A binder for this site on the SprT-like domain-containing protein from the Patescibacteria group had to cover a largely hydrophobic, mostly helical surface bordered by charges of both signs. The chemical problem was to bury the nonpolar side chains without stranding the charged ones away from water or a partner. All structures and binding effects described here were predicted by computation, and none was measured in a laboratory.

Target sequence: MKIVFSYSPIEELKEAASLVLHKQEYAHLRSVVWPSVSRFISFDRNANKEIKRLESIWLRVANDTNQAFHDLSIKDLGNVTCYVHGISCEGWFNVNKNAIHVRTTNVVNNDERELIETIIHELLHLATYRQELTYEQREKIVDEYLNKPQFKKILGRT

Starting binder, a 65-residue minibinder: SLRDIIKEEMKDLIKRLASSSSSSSGGSSDDAASLSKMYSEMLKSDMSEVQMLVVVRFLREDIDQ

Here is the predicted structure of the unmutated complex.
């Protein structure tokens, strides 16, 4: 499997707007998903730097992740697009586009494991997705894989 | 109409950024251009008018500060 990192400000805005529209009982959801216009503009302007940063982080674990997929007989995803974001949710996936999404703001250099974990979590969702399962059943499958020694090794868990 | 409201709000916000300075790394005067490009991309996208209105409200609230 190979990941191509990309940036789409429209995908970011669509998700942020959708979260707020569907969350009428969350009075503070706007500040969670849209912290400021200046952060959005700054991220858009610096998106190439952020893509290169994620490429460097992912390069350190890409071979081990591919080996884990092979050893555990997890479906090979081929070419996956990873959209980087400055706002909206922490992570999500799109089966129809063979794509994942990762929000990278509020992550410091020593939190690279959170980014790696989010990427692997969404990749496992793509690879194990079954339409007939509930959200909770899909999360359980992904969590079971993340608890395997092959992934614990990557994520620095014993 | 929501479409007309969105259009007039975005024009006003872009004008306000173009007439004032704002800061970012690499270029403080580019915020109006960034916003104009974003609006053009929103119009070509599959975003609904309600989604666009939510984005416009976010921009308005932040710029009014």
């Amino acid at each position: 499997m190979k990941i191509v990192f990309s940036y789409s400000p429209i995908e970011e805005l669509k998700e942020a707007a959708s979260l707020v529209l569907h969350k009428q009982e969350y009075a503070h959801l706007r500040s969670v998903v849209w912290p400021s216009v200046s952060r959005f503009i700054s991220f858009d302007r610096n998106a190439n730097k952020e893509i290169k940063r994620l490429e460097s982080i992912w390069l350190r674990v890409a071979n081990d992740t591919n080996q884990a997929f092979h050893d555990l007989s997890i479906k090979d995803l081929g070419n996956v697009t990873c959209y980087v974001h400055g706002i909206s949710c922490e992570g999500w996936f799109n089966v129809n586009k063979n794509a994942i999404h990762v929000r990278t703001t509020n992550v410091v250099n020593n939190d690279e494991r959170e980014l790696i974990e989010t990427i692997i979590h969404e990749l496992l969702h793509l690879a194990t997705y079954r339409q007939e399962l509930t959200y909770e059943q899909r999360e359980k499958i992904v969590d079971e894989y993340l608890n395997k020694p092959q992934f614990k090794k990557i994520l620095g868990r014993t | 109409s929501l479409r007309d409201i969105i259009k007039e709000e975005m024009k006003d916000l872009i004008k306000r950024l173009a007439s004032s300075s704002s800061s970012s790394s690499g270029g403080s005067s580019d915020d109006a251009a960034s916003l104009s490009k974003m609006y053009s991309e929103m119009l070509k996208s599959d975003m609904s008018e309600v989604q666009m209105l939510v984005v416009v409200r976010f921009l308005r609230e932040d710029i009014d500060q």

The starting binder laid its second and third helices and their connecting loop across two stretches of the target, one running from P9 to L21 and the other from around W34 to R45.

The first mutant combined S45V, in the loop, with L59A, in the third helix, and was predicted to hurt binding severely. The binder's S45 had rested against target I10, and its L59 against target V37. The mutant could not be placed reliably on the target, so its contacts were unknown. Alanine may have left a hollow, or the branched valine may have fitted the loop poorly.

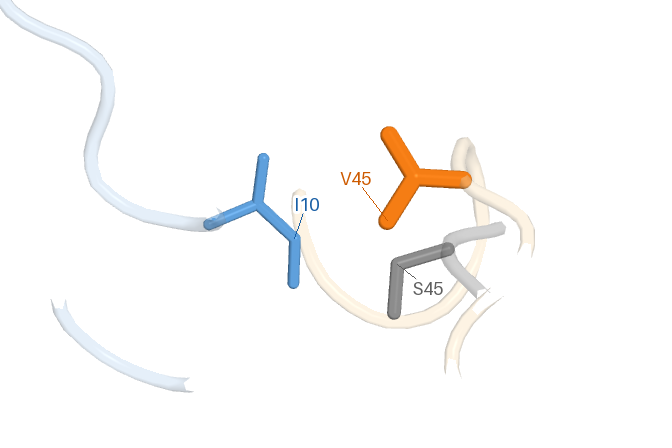
S45V beside target I10, with the old side chain in gray, the new one in orange and target residues in blue. Here and below, any dashes link polar atoms that lie close in one sampled model; only those that persist from model to model count as bonds in the text.

Between the mutant carrying E41P and E61F and the starting design, the predicted advantage went to the starting design. In the binder, E41 of the second helix had touched target I10, and E61 of the third had formed a salt bridge with target R30. Again the binding arrangement was uncertain. Proline disrupts helical hydrogen bonding and phenylalanine cannot form a salt bridge, so either mutation could have been responsible.

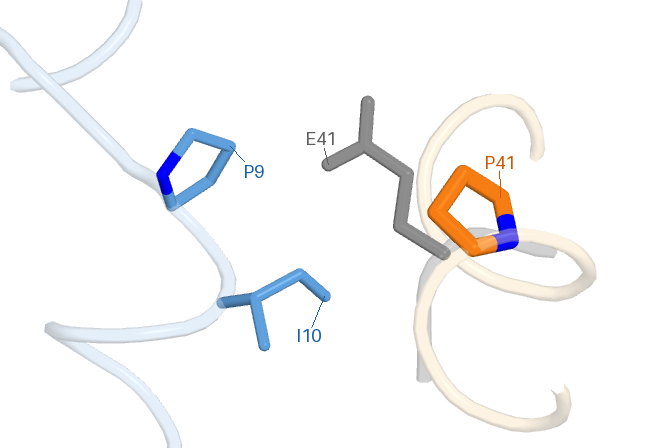
E41P with target P9 and I10.

The binder bearing S34R, in the second helix, was predicted to engage the target more tightly than the starting design. Serine had only touched target I41. Arginine formed a salt bridge with target D44 and lay against target R45, while the binder's D30 gained a salt bridge to that same R45. The new pairings apparently outweighed both the proximity of like charges and a lost contact between binder M42 and target L13. This became the best design so far.

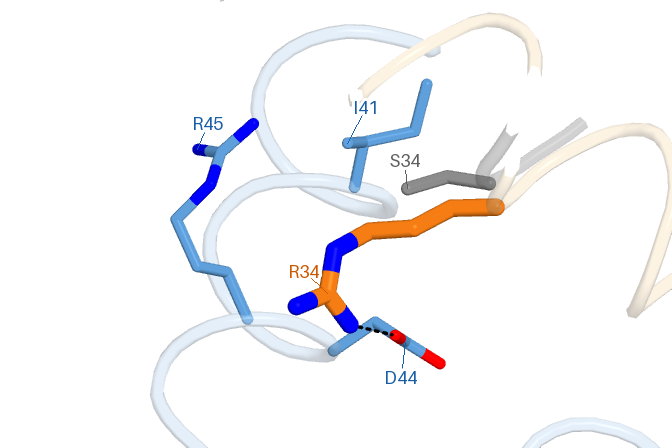
S34R with target I41, D44 and R45.

Next came V50E with L59F, both in the third helix, and the computed verdict was stabilizing for binding. Position 50 gave up its contact with target L21. At position 59, leucine had touched target W34 and V37, whereas phenylalanine reached L13, V37 and F40. The binder's M47 also picked up target L13. An aromatic ring bridging both hydrophobic stretches was a plausible source of the gain, though neither mutation was tested alone. Both were carried forward alongside S34R.

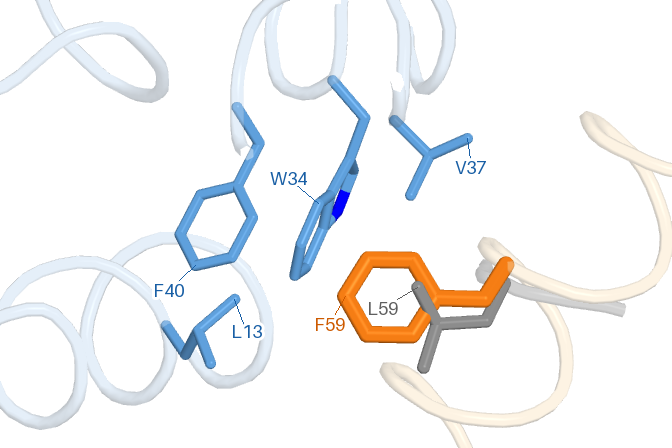
L59F with target L13, W34, V37 and F40.

With D31Y and M38V in the second helix, the modelled complex was likely looser than with the best design so far. Tyrosine kept the aspartate's contact with target I41 but lost its salt bridge to target R45. Valine still touched target F40, although it is shorter than methionine and less comfortable in a helix. Either could have contributed, and new contacts from binder R34 and F59 did not compensate.

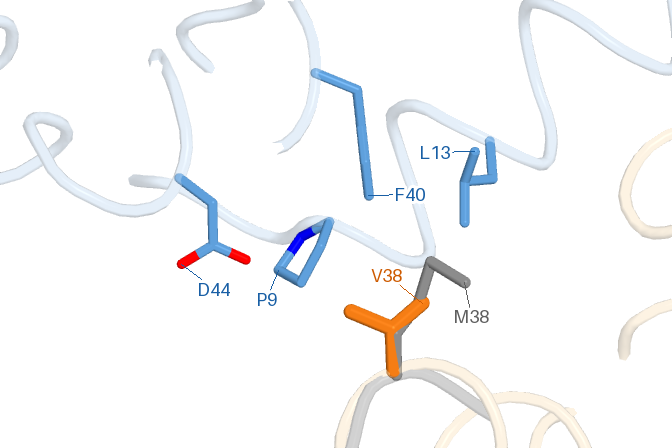
M38V with target P9, L13, F40 and D44.

The pair R34K and E61A was predicted to hurt binding. Lysine preserved the salt bridge to target D44 but no longer lay against target R45. Binder position 61 had no lasting target contact before or after. Arginine's broad, flat end may have offered something that charge alone did not, but E61A could also have mattered.

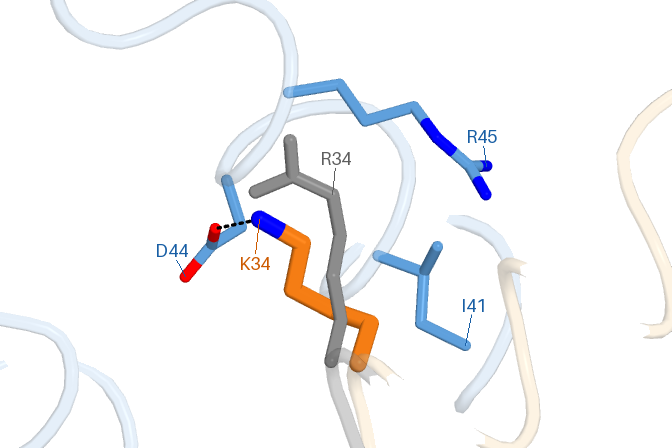
R34K with target I41, D44 and R45.

When D62E, near the end of the third helix, was set against the best design so far, the prediction favored keeping aspartate. Both acids touched target S36, but only aspartate hydrogen-bonded to the backbone of target V37. Since the charge was unchanged, the extra methylene had probably carried the carboxylate out of position.

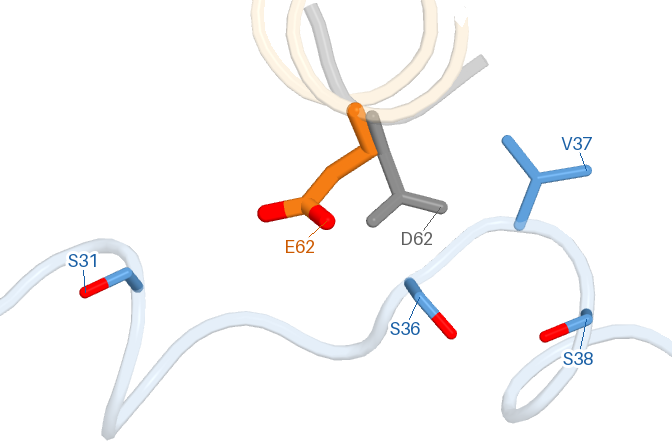
D62E with target S31, S36, V37 and S38.

The binder bearing Q51K, early in the third helix, was expected to engage the target about as tightly as the best design so far. Lysine touched target A17 just as glutamine had, although binder M47 lost its contact with target I10. The aliphatic stem common to both side chains may have been all that A17 needed. The mutation was not kept.

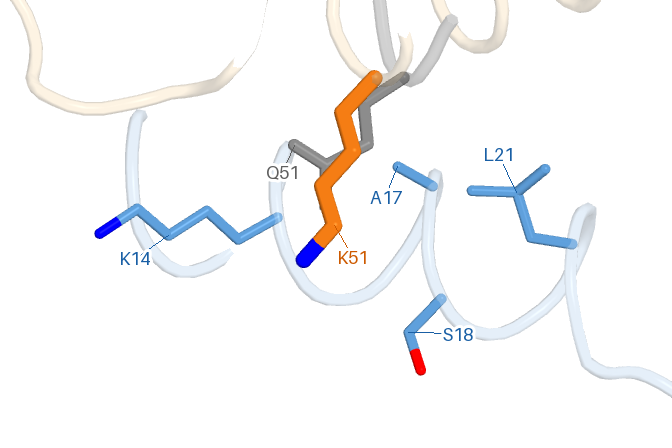
Q51K with target K14, A17, S18 and L21.

For S45T, in the loop, the computed verdict was strongly destabilizing for binding. Threonine touched target I10 as serine had, so the contacts did not explain the loss. Threonine and the valine tried earlier both branch at the beta carbon, which suggested that the loop tolerated branching poorly here. Only threonine, however, was tested alone.

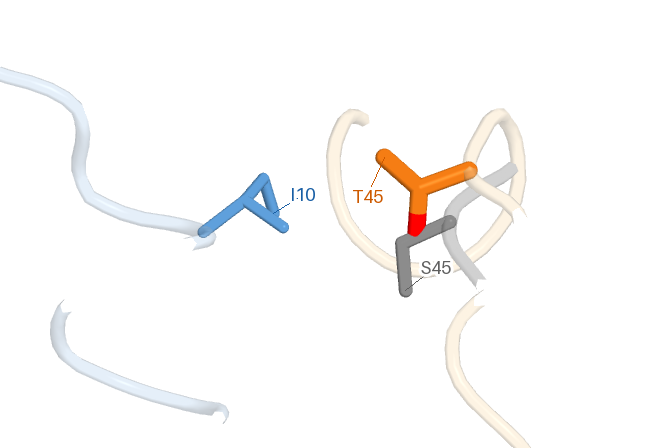
S45T beside target I10.

With R34Y and D62S together, the modelled complex was likely no different in strength from that of the best design so far. Tyrosine replaced the salt bridge to target D44 with a hydrogen bond and lay against target F40 and I41, while binder D30 lost its pairing with target R45. Serine kept the hydrogen bond to the target's V37 backbone and added one to its W34. These looked like workable alternative contacts, but a gain at one position could have hidden a loss at the other. Neither mutation was adopted.

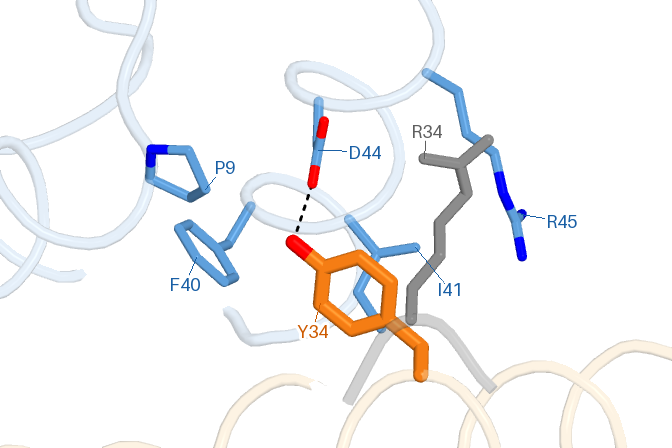
R34Y with target P9, F40, I41, D44 and R45.

The loop mutation D46Q was predicted to weaken binding. Aspartate had formed a salt bridge with target K14, whereas neutral glutamine found no consistent partner. With no other contacts changing, the lost charge pair was the simplest explanation.

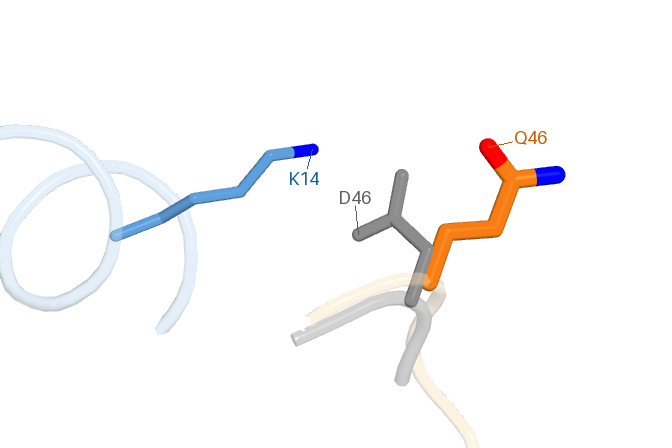
D46Q beside target K14.

In the comparison of M47Q, also in the loop, with the best design so far, the latter held a large predicted advantage. Methionine had lain across target I10, L13 and K14, and glutamine retained only K14. The two side chains are similar in length, so the loss probably came from putting a polar amide where the target offered hydrocarbon.

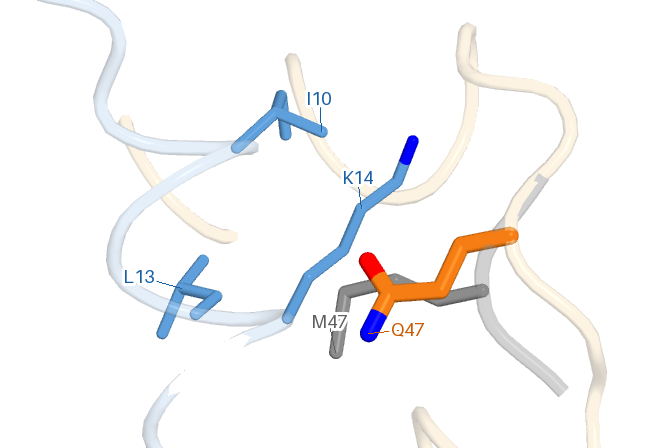
M47Q with target I10, L13 and K14.

The binder bearing M47E was predicted to engage the target far less tightly than the best design so far. Glutamate formed salt bridges with target K14 and K97, but it gave up I10 and L13, and the neighboring binder D46 lost its own bridge to K14. As with glutamine, the missing hydrophobic cover seemed decisive, and new charge pairs did not make up for it.

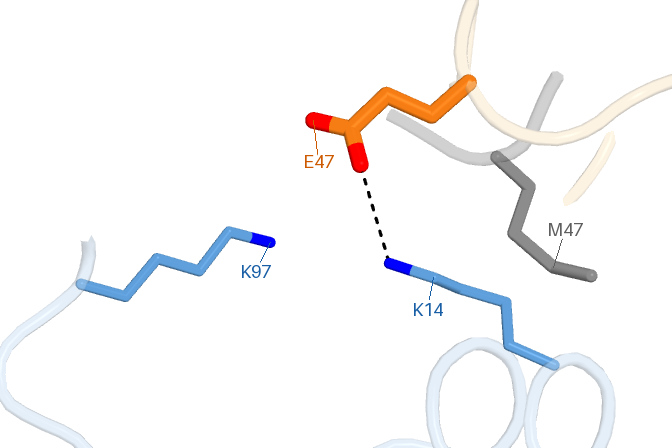
M47E with target K14 and K97, shown with the old binder laid onto the new pose.

For Y39L, in the second helix, the computed verdict was stabilizing for binding. Neither tyrosine nor leucine made lasting contact with the target. Elsewhere, binder L17 in the first helix reached target V37, and binder M38 gained target P9 and I41. Meanwhile the binder's E41, V54 and V55 lost contact with target I10, A17 and L13, respectively. The effect was presumably indirect, perhaps a change in how the binder's helices settled together. This mutant became the best design so far.

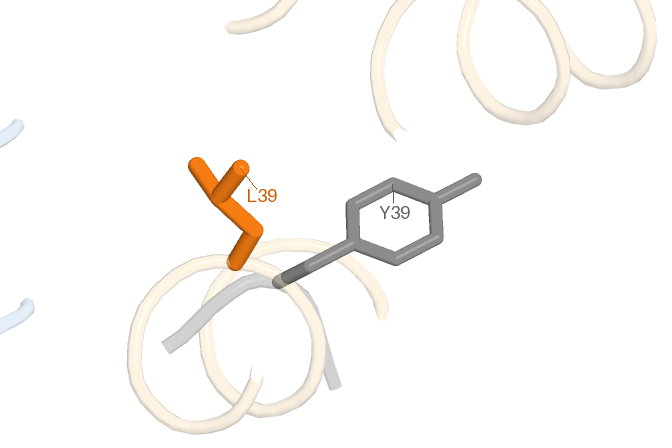
Y39L, with no target residue close enough to be drawn.

With L35N in the second helix and D46N in the loop, the modelled complex was likely much looser than with the best design so far. Leucine had only grazed target V37 and I41, and asparagine lost even that. At position 46, the salt bridge to target K14 became a hydrogen bond. The binder's D30 and R34 also lost contact with target R45, and its D31 with target I41. Removing the charge fitted the D46Q result, while a polar residue at 35 may additionally have unsettled the helix.

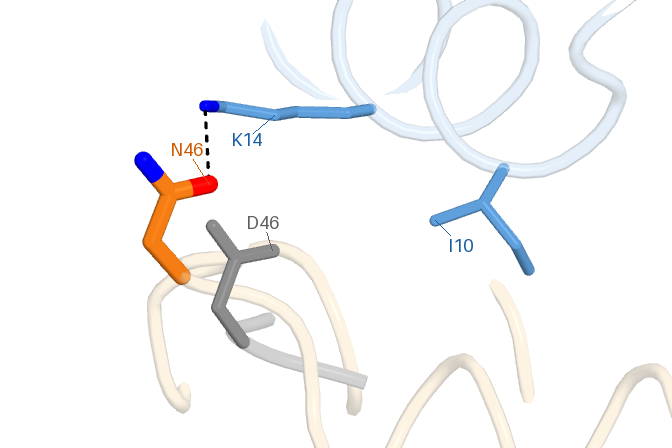
D46N with target I10 and K14.

The F58V mutation, in the third helix, was predicted to hurt binding. Phenylalanine had spanned target V20 and P35, but valine reached only V20. Binder E50 and V55 gained contacts, while binder M38 lost target I41. The ring's reach was probably what had made it useful, since a smaller hydrophobic side chain did not suffice.

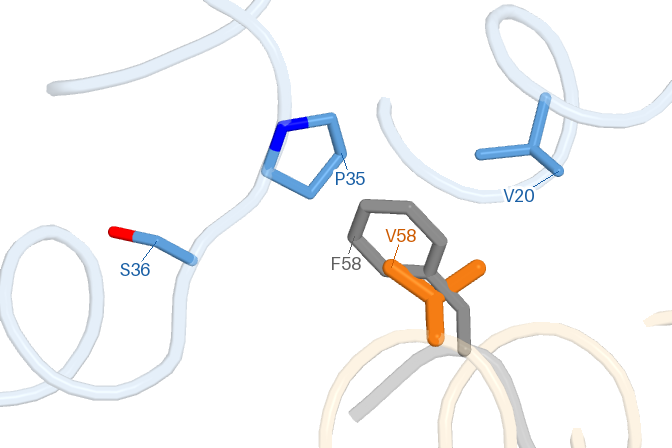
F58V with target V20, P35 and S36.

When V54F and D62H, both in the third helix, were compared with the best design so far, the prediction went heavily against the mutant. Phenylalanine kept valine's contacts with target V20 and L21 and added A17 and W34, though binder V55 lost A17. Histidine only brushed target S36 and V37 and lacked the backbone hydrogen bond. That loss echoed D62E, but crowding by the new phenylalanine could not be excluded.

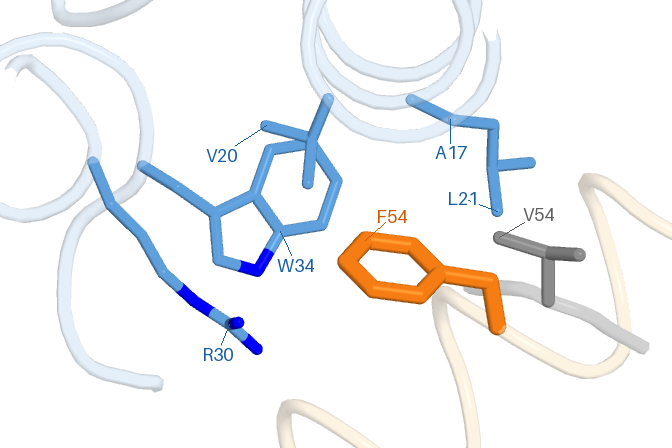
V54F with target A17, V20, L21, R30 and W34.

The binder bearing R34G was expected to engage the target less tightly than the best design so far. Glycine lost arginine's contacts with target D44 and R45. The salt bridge from binder D30 to target R45 also disappeared, as did the contact from binder M38 to target P9. This supported the value of a side chain that reached the charged edge, although glycine may also have weakened the helix.

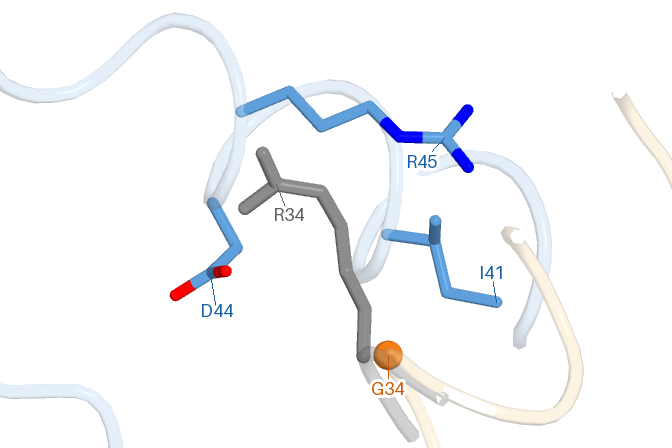
R34G with target I41, D44 and R45.

The best design overall carried S34R, Y39L, V50E and L59F. It was predicted to bind far better than the starting design, and its interface was modelled with confidence.

Final binder: SLRDIIKEEMKDLIKRLASSSSSSSGGSSDDAARLSKMLSEMLKSDMSEEQMLVVVRFFREDIDQ

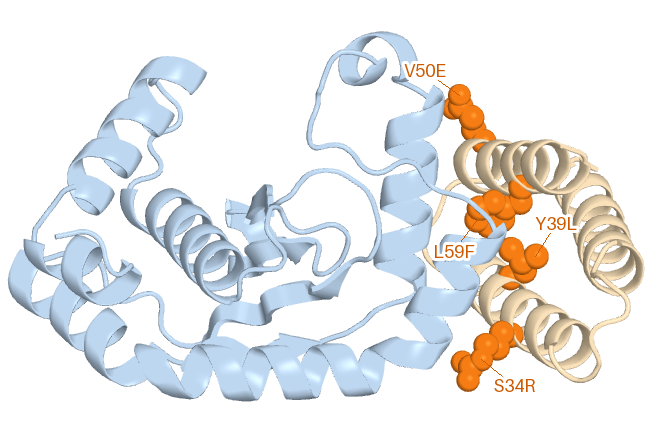
The whole final complex, with the target in pale blue, the binder in pale orange and the side chains that differ from the start as orange spheres.

The predictions favored hydrophobic cover across the center of this site: methionine at binder position 47 over target I10 and L13, and phenylalanine at 58 over target V20 and P35. Phenylalanine at 59, against target L13, V37 and F40, was favored in combination with V50E. The binder's M38, M42, V54 and V55 completed that surface, although their individual contributions were not isolated. Leucine was preferred to tyrosine at 39, away from direct contact.

At the edges, the predictions favored aspartate at binder position 46 for target K14, and arginine at 34 for target D44, with binder D30 and D31 pairing with target R45. Position 62 appeared to need a short side chain able to hydrogen-bond to the target's V37 backbone. Tyrosine at 34 with serine at 62 was a comparable alternative, and position 51 accepted lysine. The substitutions to avoid, by these predictions, were polar side chains at 47, beta-branched ones at 45, neutral amides at 46, valine at 58, glycine at 34 and longer side chains at 62.